Engineer: How does a binder cover a site where greasy side chains lie beside acidic ones? It has to bury the first kind without leaving the second stranded. Our target is a bacterial two-component system response regulator.

Target sequence: MDQKKILIADDNENIREALTYLLEDEGYKLSLAKDGAETLKKVKEVHPDILFLDIMMPEINGYDVCKTIKSDPSLKDVYIIMLTAKGQVAEQERGKEVGADEYIVKPFSPMEILTKIKNILDA

Starting minibinder, 68 residues: MSEEDRLFRYLAALLMQLPLAVEEAKEIYRRWRAAKDDPEERRKAKEELYEVVEEFEDEVEEVFFPDQ

Predicted complex (target, then binder):
């Protein structure tokens, strides 16, 4: 059985590293993206099972990335978890409009991340 | 991976989201990872990370465990 794949898309280096350090050695194949353009390229190259997607990326923001991915029939099975800033209710509502599967508010609980991944991948 | 290693990763990821703790947490994590064949150095890194958690105990509690 092939290793499950997770793509982490966030322009904040500390968030990318926090998730990487949390998830390395958990048995997943990890990939990173630092902006929306790189995210779209790597989603097609990697076809991750889960995409962690920061909303506030420069140029192509997370909403536009999510909408693009969910509009592509070959990528609609990618499970998208939006990473949102604390206190932004409208961002969560917009994420639902573009087809995001779940949300996590930053700063995130490491336990919540691991639990969500296992629930998604073990279902 | 052992439960101690998993806890270490949890705490490191938690501290890396705190602006005043992030650089120290990254440094400790990198030493821990580089010492995978050196149990004594890994134990020292774990102790150092726990000291950082204690140093930022109030912020960790406020940010990640806000309801008591």
């Amino acid at each position: 059985m092939d290793q499950k794949k997770i793509l982490i898309a966030d322009d904040n280096e500390n968030i990318r590293e926090a998730l990487t350090y949390l998830l390395e050695d958990e048995g997943y194949k990890l990939s990173l993206a630092k902006d929306g353009a790189e995210t779209l390229k790597k989603v097609k190259e990697v076809h991750p099972d889960i995409l962690f997607l920061d909303i506030m990326m420069p140029e192509i923001n997370g909403y536009d990335v999510c909408k693009t991915i969910k509009s592509d029939p070959s990528l609609k099975d990618v499970y998208i978890i939006m990473l949102t800033a604390k206190g932004q209710v409208a961002e969560q509502e917009r994420g639902k409009e573009v087809g995001a599967d779940e949300y996590i508010v930053k700063p995130f609980s490491p336990m919540e991340i691991l639990t969500k991944i296992k629930n998604i991948l073990d279902a | 991976m052992s439960e101690e290693d998993r806890l270490f990763r949890y705490l490191a990821a938690l501290l890396m989201q705190l602006p005043l703790a992030v650089e120290e947490a990254k440094e400790i994590y990198r030493r821990w990872r580089a010492a995978k064949d050196d149990p004594e150095e890994r134990r020292k890194a774990k102790e150092e990370l726990y000291e950082v958690v204690e140093e930022f105990e109030d912020e960790v509690e406020e940010v990640f465990f806000p309801d008591q």

Analyst: Nothing here is measured in a lab; the structures and the effect of each mutation are all computed. We compare each mutant with the reference, the best design so far. Mutations are always in the binder, and I label target residues as such.

Engineer: Take R to K at position 9, in helix 1. R9 forms a salt bridge with target D25 and hydrogen bonds to the backbone of target Y21 and E24. Would binding suffer?

Analyst: No, predicted binding improves, and this becomes the reference. K9 keeps the backbone bond to target E24, touches target L22 and pairs with target E26. The shorter cation may fit this acidic edge better.

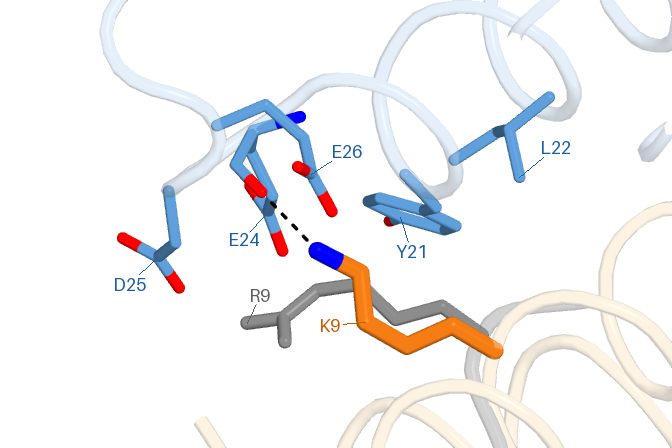
R to K at position 9 near target L22 and E24 to E26, with the old side chain gray, the new one orange and target residues blue. These views use one predicted model apiece and draw its polar contacts as dashes; the text goes by what most predictions agree on, which may be fewer bonds.

Engineer: Consider Y to I at position 10 with Q to W at position 17. Y10 lies against target L22, P110, M111 and L114; Q17 touches target P107 and F108, bonding to the latter's backbone. Does this mutant hold on as well?

Analyst: No, it is predicted to hold on far less well, and no reliable bound arrangement emerges. Either mutation could be responsible.

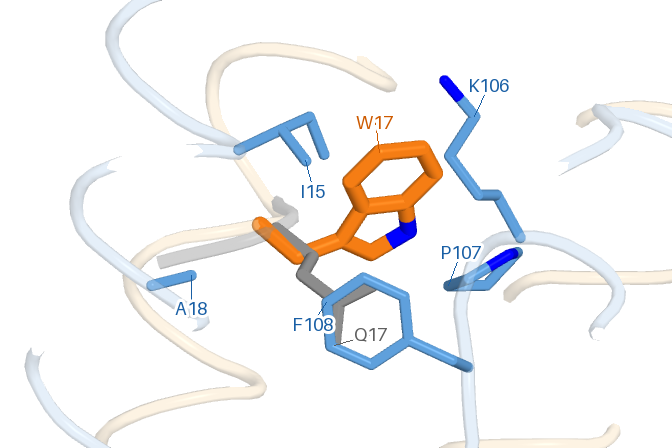
Q to W at position 17, near target P107 and F108.

Engineer: K9 contacts target L22, E24 and E26. Would K to H at position 9 make a stronger or weaker candidate?

Analyst: Weaker, by prediction. H9 hydrogen bonds to target D25 but gives up lysine's contacts. Histidine is probably too short and too seldom charged to replace it.

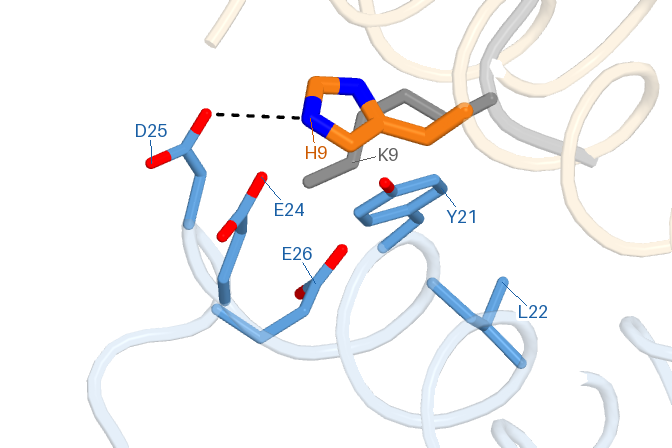
K to H at position 9, near target E24, D25 and E26.

Engineer: In helix 2, Y29 touches target Y21 and E24, hydrogen bonding to E24 and the Y21 backbone. With Y to F at position 29, should we expect improvement?

Analyst: No, expect a decline. F29 still meets target Y21, but both hydrogen bonds disappear, suggesting that the hydroxyl helps in this reference.

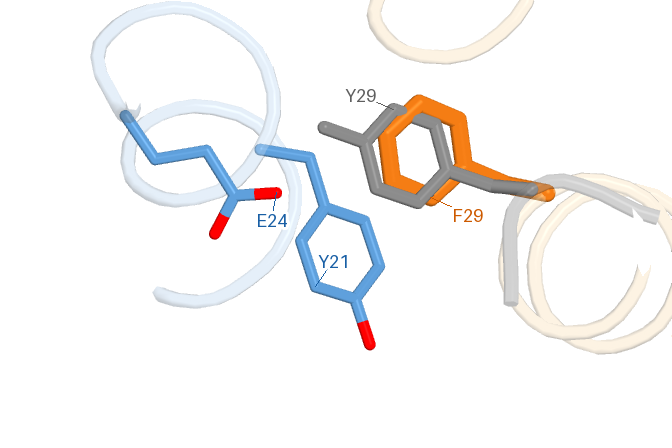
Y to F at position 29, near target Y21 and E24.

Engineer: R6, in helix 1, forms a salt bridge with target E26. If we made R to N at position 6, would binding suffer?

Analyst: Yes, predicted binding suffers. N6 finds no lasting partner, presumably lacking the reach and charge to engage that glutamate.

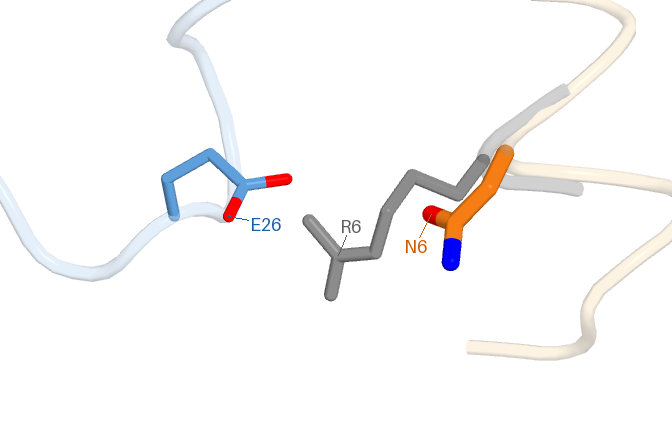
R to N at position 6, with target E26.

Engineer: Y10 covers target L22, P110, M111 and L114. With Y to H at position 10, does the binder hold on as well?

Analyst: No, its modelled hold is far weaker. H10 touches the same residues, but the binder shifts, and its V22 and K26 lose contacts with target N14. A smaller, more polar ring likely suits this hydrophobic patch poorly.

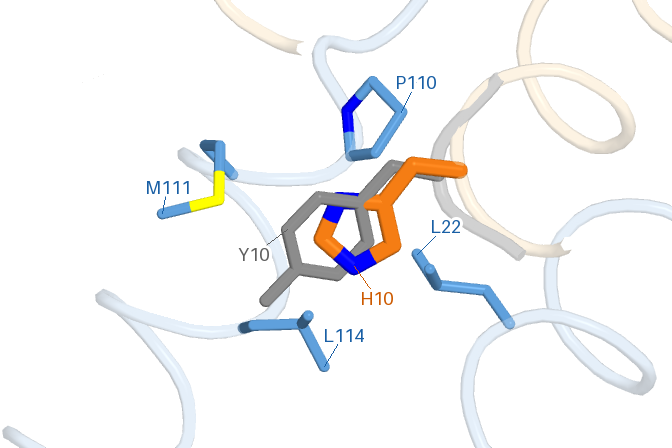
Y to H at position 10, near target L22, P110, M111 and L114.

Engineer: What about Y to I at position 10 with M to Y at position 16? Y10 sits on that patch, and M16 on target A18 and Y21. Stronger or weaker?

Analyst: Much weaker, the prediction suggests, with no dependable placement on the target. Both mutants containing I10 fare badly, which casts suspicion on it, but neither isolates it.

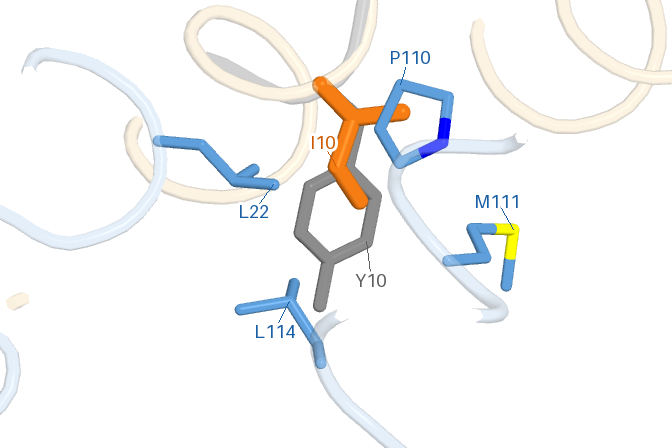
Y to I at position 10, near target L22, P110, M111 and L114.

Engineer: In helix 2, V22 touches target N14, while Y29 engages target Y21 and E24. Should V to L at position 22 with Y to M at position 29 improve the binder?

Analyst: No, expect a steep decline. The bound arrangement is too uncertain to interpret, and the two effects cannot be separated.

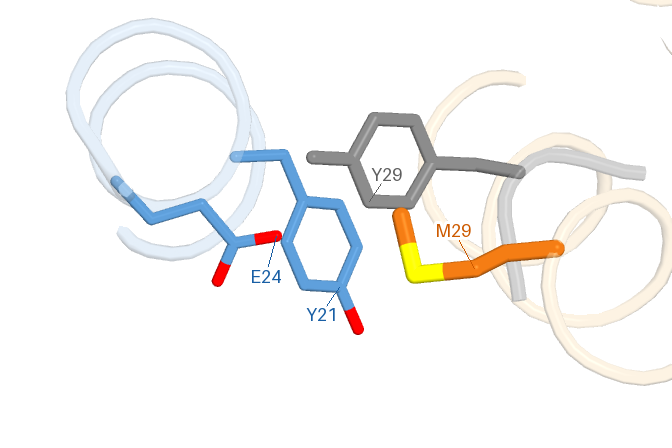
Y to M at position 29, overlaid on the earlier design's pose near target Y21 and E24.

Engineer: Y to L at position 29, alone, replaces the ring beside target Y21 and E24. Would binding suffer?

Analyst: Yes, predicted binding suffers greatly, and no convincing complex forms. Since phenylalanine costs less, the flat aromatic ring probably matters beyond its hydroxyl.

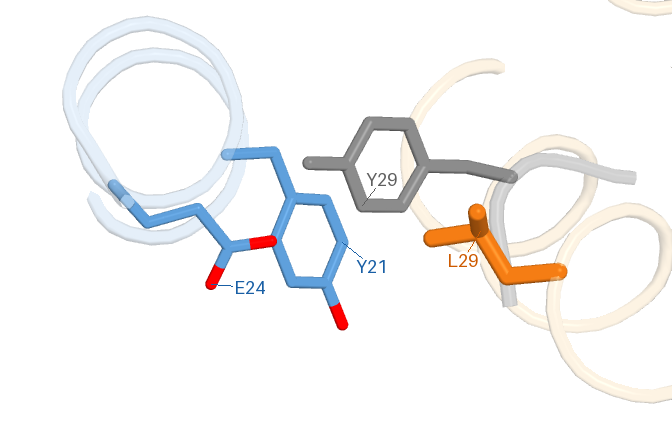
Y to L at position 29, overlaid on the earlier design's pose near target Y21 and E24.

Engineer: Helix 2's K26 and R30 both pair with target E17, and hydrogen bond to target N14 and Y21 respectively. With K to T at position 26 and R to M at position 30, is the hold as good?

Analyst: No, the computed hold is weaker. T26 only grazes target E17 and Y21, while M30 rests against that tyrosine. Losing both salt bridges is a plausible cause, though each mutation's share is unknown.

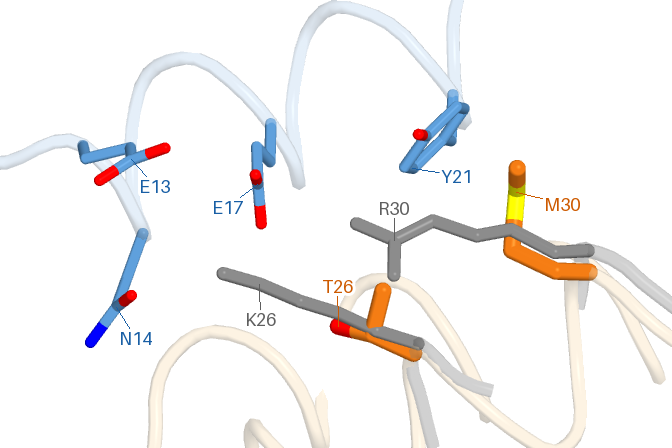
K to T at position 26 and R to M at position 30, near target N14, E17 and Y21.

Engineer: Q17 reaches from helix 1 to target P107 and the backbone of target F108. Would Q to I at position 17 be stronger or weaker?

Analyst: Far weaker in the prediction, which cannot place the binder reliably. Isoleucine's side chain cannot hydrogen bond, and its branching may fit poorly against this loop.

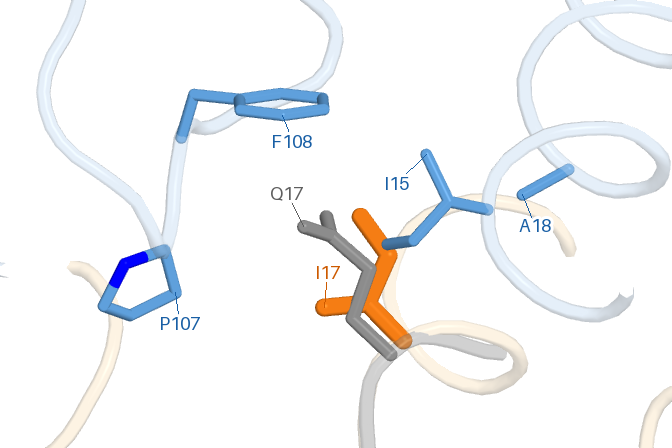
Q to I at position 17, near target I15, P107 and F108.

Engineer: Helix 1's A13 touches target L22 and P110, and V22 touches target N14. Should we expect improvement from A to V at position 13 with V to A at position 22?

Analyst: Yes, improvement is expected, and both join K9 in the reference. V13 adds target A18 to its contacts, while A22 still meets target N14. K9 now pairs with target D25 and bonds to the backbone of target Y21 and L22, and Y29 loses its hydrogen bonds. Valine may fill spare hydrophobic space, but neither mutation can be credited alone.

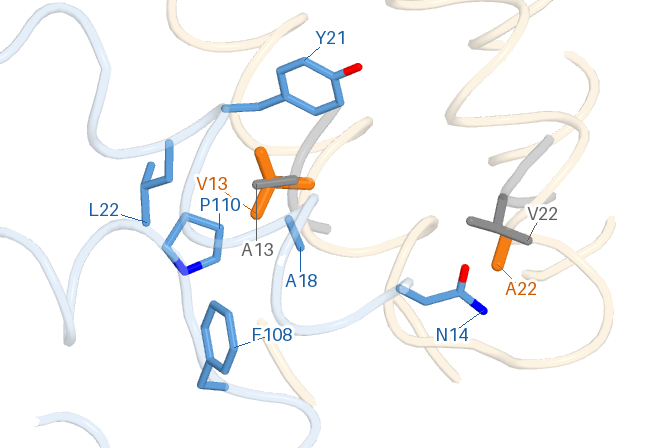
A to V at position 13 and V to A at position 22, near target N14, A18, L22 and P110.

Engineer: K9 has those contacts, and M16 touches target A18 and Y21. If we made K to R at position 9 and M to L at position 16, would binding suffer?

Analyst: Yes, modelled binding suffers. L16 keeps methionine's partners, and R9 pairs with target D25 but lacks the backbone bonds. That fits the earlier preference for lysine, although leucine may contribute.

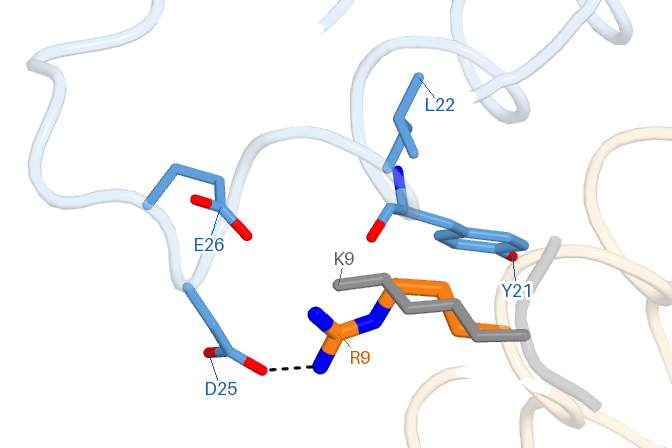
K to R at position 9, near target Y21, L22 and D25.

Engineer: Q17 now touches target I15, P107 and F108, keeping its backbone bond. With Q to F at position 17, does the binder hold on as well?

Analyst: No, less well, by prediction. F17 reaches target I15, A18, L19, F108, P110 and I113, but the broader nonpolar contact apparently fails to repay the lost hydrogen bond.

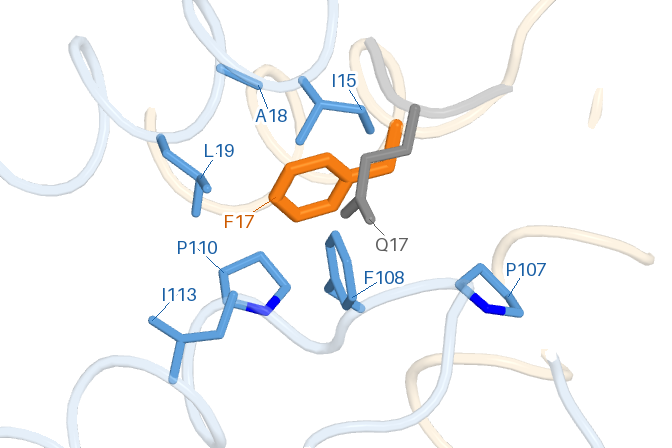
Q to F at position 17, near target I15, L19, F108 and I113.

Engineer: Helix 3's E57 and E61 have no persistent target partners. Would E to R at position 57 with E to R at position 61 be stronger or weaker?

Analyst: Neither; predicted binding seems equivalent, so the reference stays. The arginines find no partners either, which probably explains the tolerance.

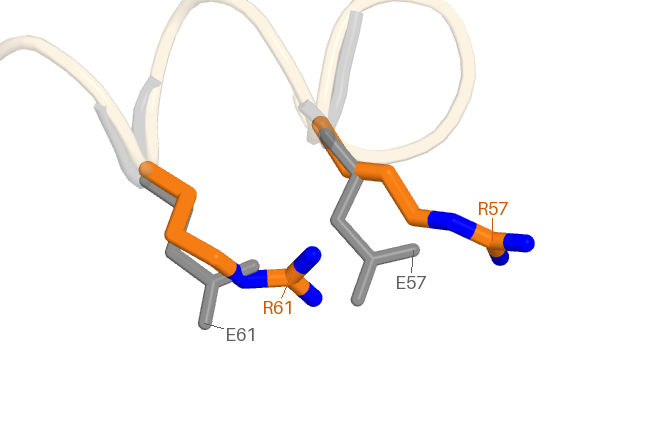
E to R at positions 57 and 61, with no target residue close enough to draw.

Engineer: P19, at the start of helix 2, makes no steady contact with the target. Should P to E at position 19 bring improvement?

Analyst: No, expect a large decline. E19 hydrogen bonds to target N14, but the binder shifts, A22 leaves that asparagine, and K9 loses its backbone bonds. Proline may shape the turn that aligns the two helices.

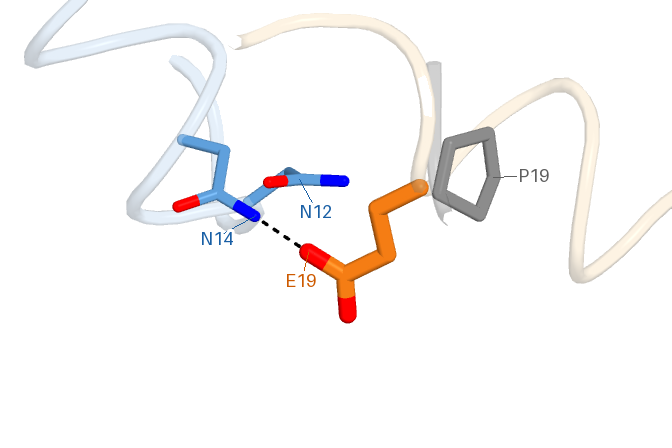
P to E at position 19, near target N12 and N14.

Engineer: E62, in helix 3, forms a salt bridge with target K86. If we made E to R at position 62, would binding suffer?

Analyst: No, predicted binding holds steady, and the reference is unchanged. R62 has no regular partner, so that bridge seems dispensable, perhaps because water competes for both charges.

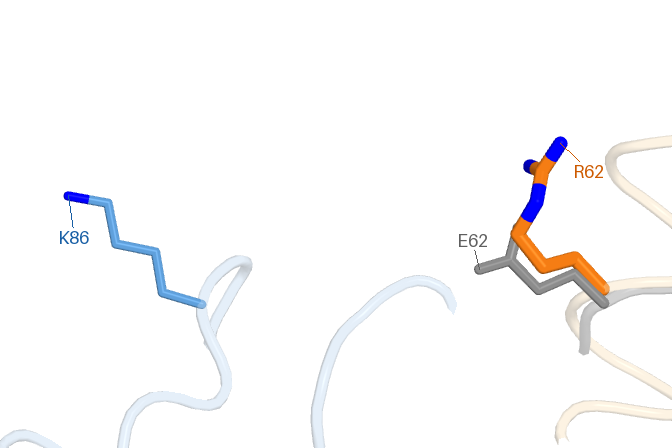
E to R at position 62, with target K86.

Engineer: K26 hydrogen bonds to target N14 and pairs with target E17. With K to Y at position 26, is the hold as good as before?

Analyst: No, the predicted hold is far weaker. Y26 bonds to target N14 and touches target E17 and Y21, but the salt bridge goes, as does A22's contact with target N14. Lost charge and added bulk are both plausible causes.

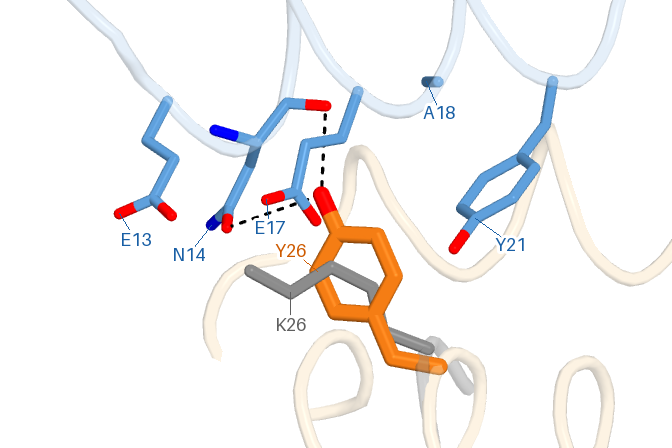
K to Y at position 26, near target N14, E17 and Y21.

Engineer: Which design comes out best overall?

Analyst: The one carrying R to K at position 9, A to V at position 13 and V to A at position 22. It is predicted to bind far better than the start, with a confidently modelled interface.

Its sequence: MSEEDRLFKYLAVLLMQLPLAAEEAKEIYRRWRAAKDDPEERRKAKEELYEVVEEFEDEVEEVFFPDQ

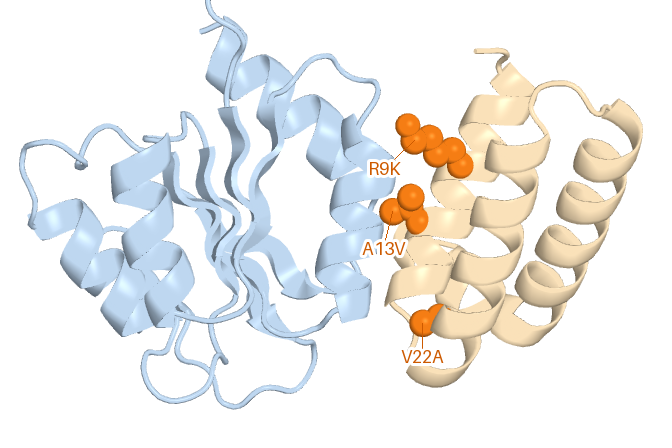
The whole final complex, with the target pale blue, the binder pale orange and side chains that differ from the start as orange spheres.

Engineer: So what does this target want from a binder?

Analyst: The predictions favor a helix 1 that covers the hydrophobic surface: Y10 against target L22, P110, M111 and L114, with V13 and M16 around target A18. Position 17 favors glutamine, which can bond to the backbone of target F108. On helix 2, they favor an aromatic residue at 29, preferably tyrosine, against target Y21, and a small A22, at least alongside V13.

Around these, they favor cations facing the target's acids: R6 toward target E26, lysine at 9 near target D25, and K26 and R30 at target E17. R33 pairs with target E24, and V63 and F64 lie along target P107 to P110, though no mutant probes them.

The predictions argue against shrinking the rings at 10 and 29, trading those cations or Q17 for neutral or greasy substitutes, and disturbing P19 just because it lacks contacts. Charge reversals at 57, 61 and 62 appear tolerated, with no expected gain.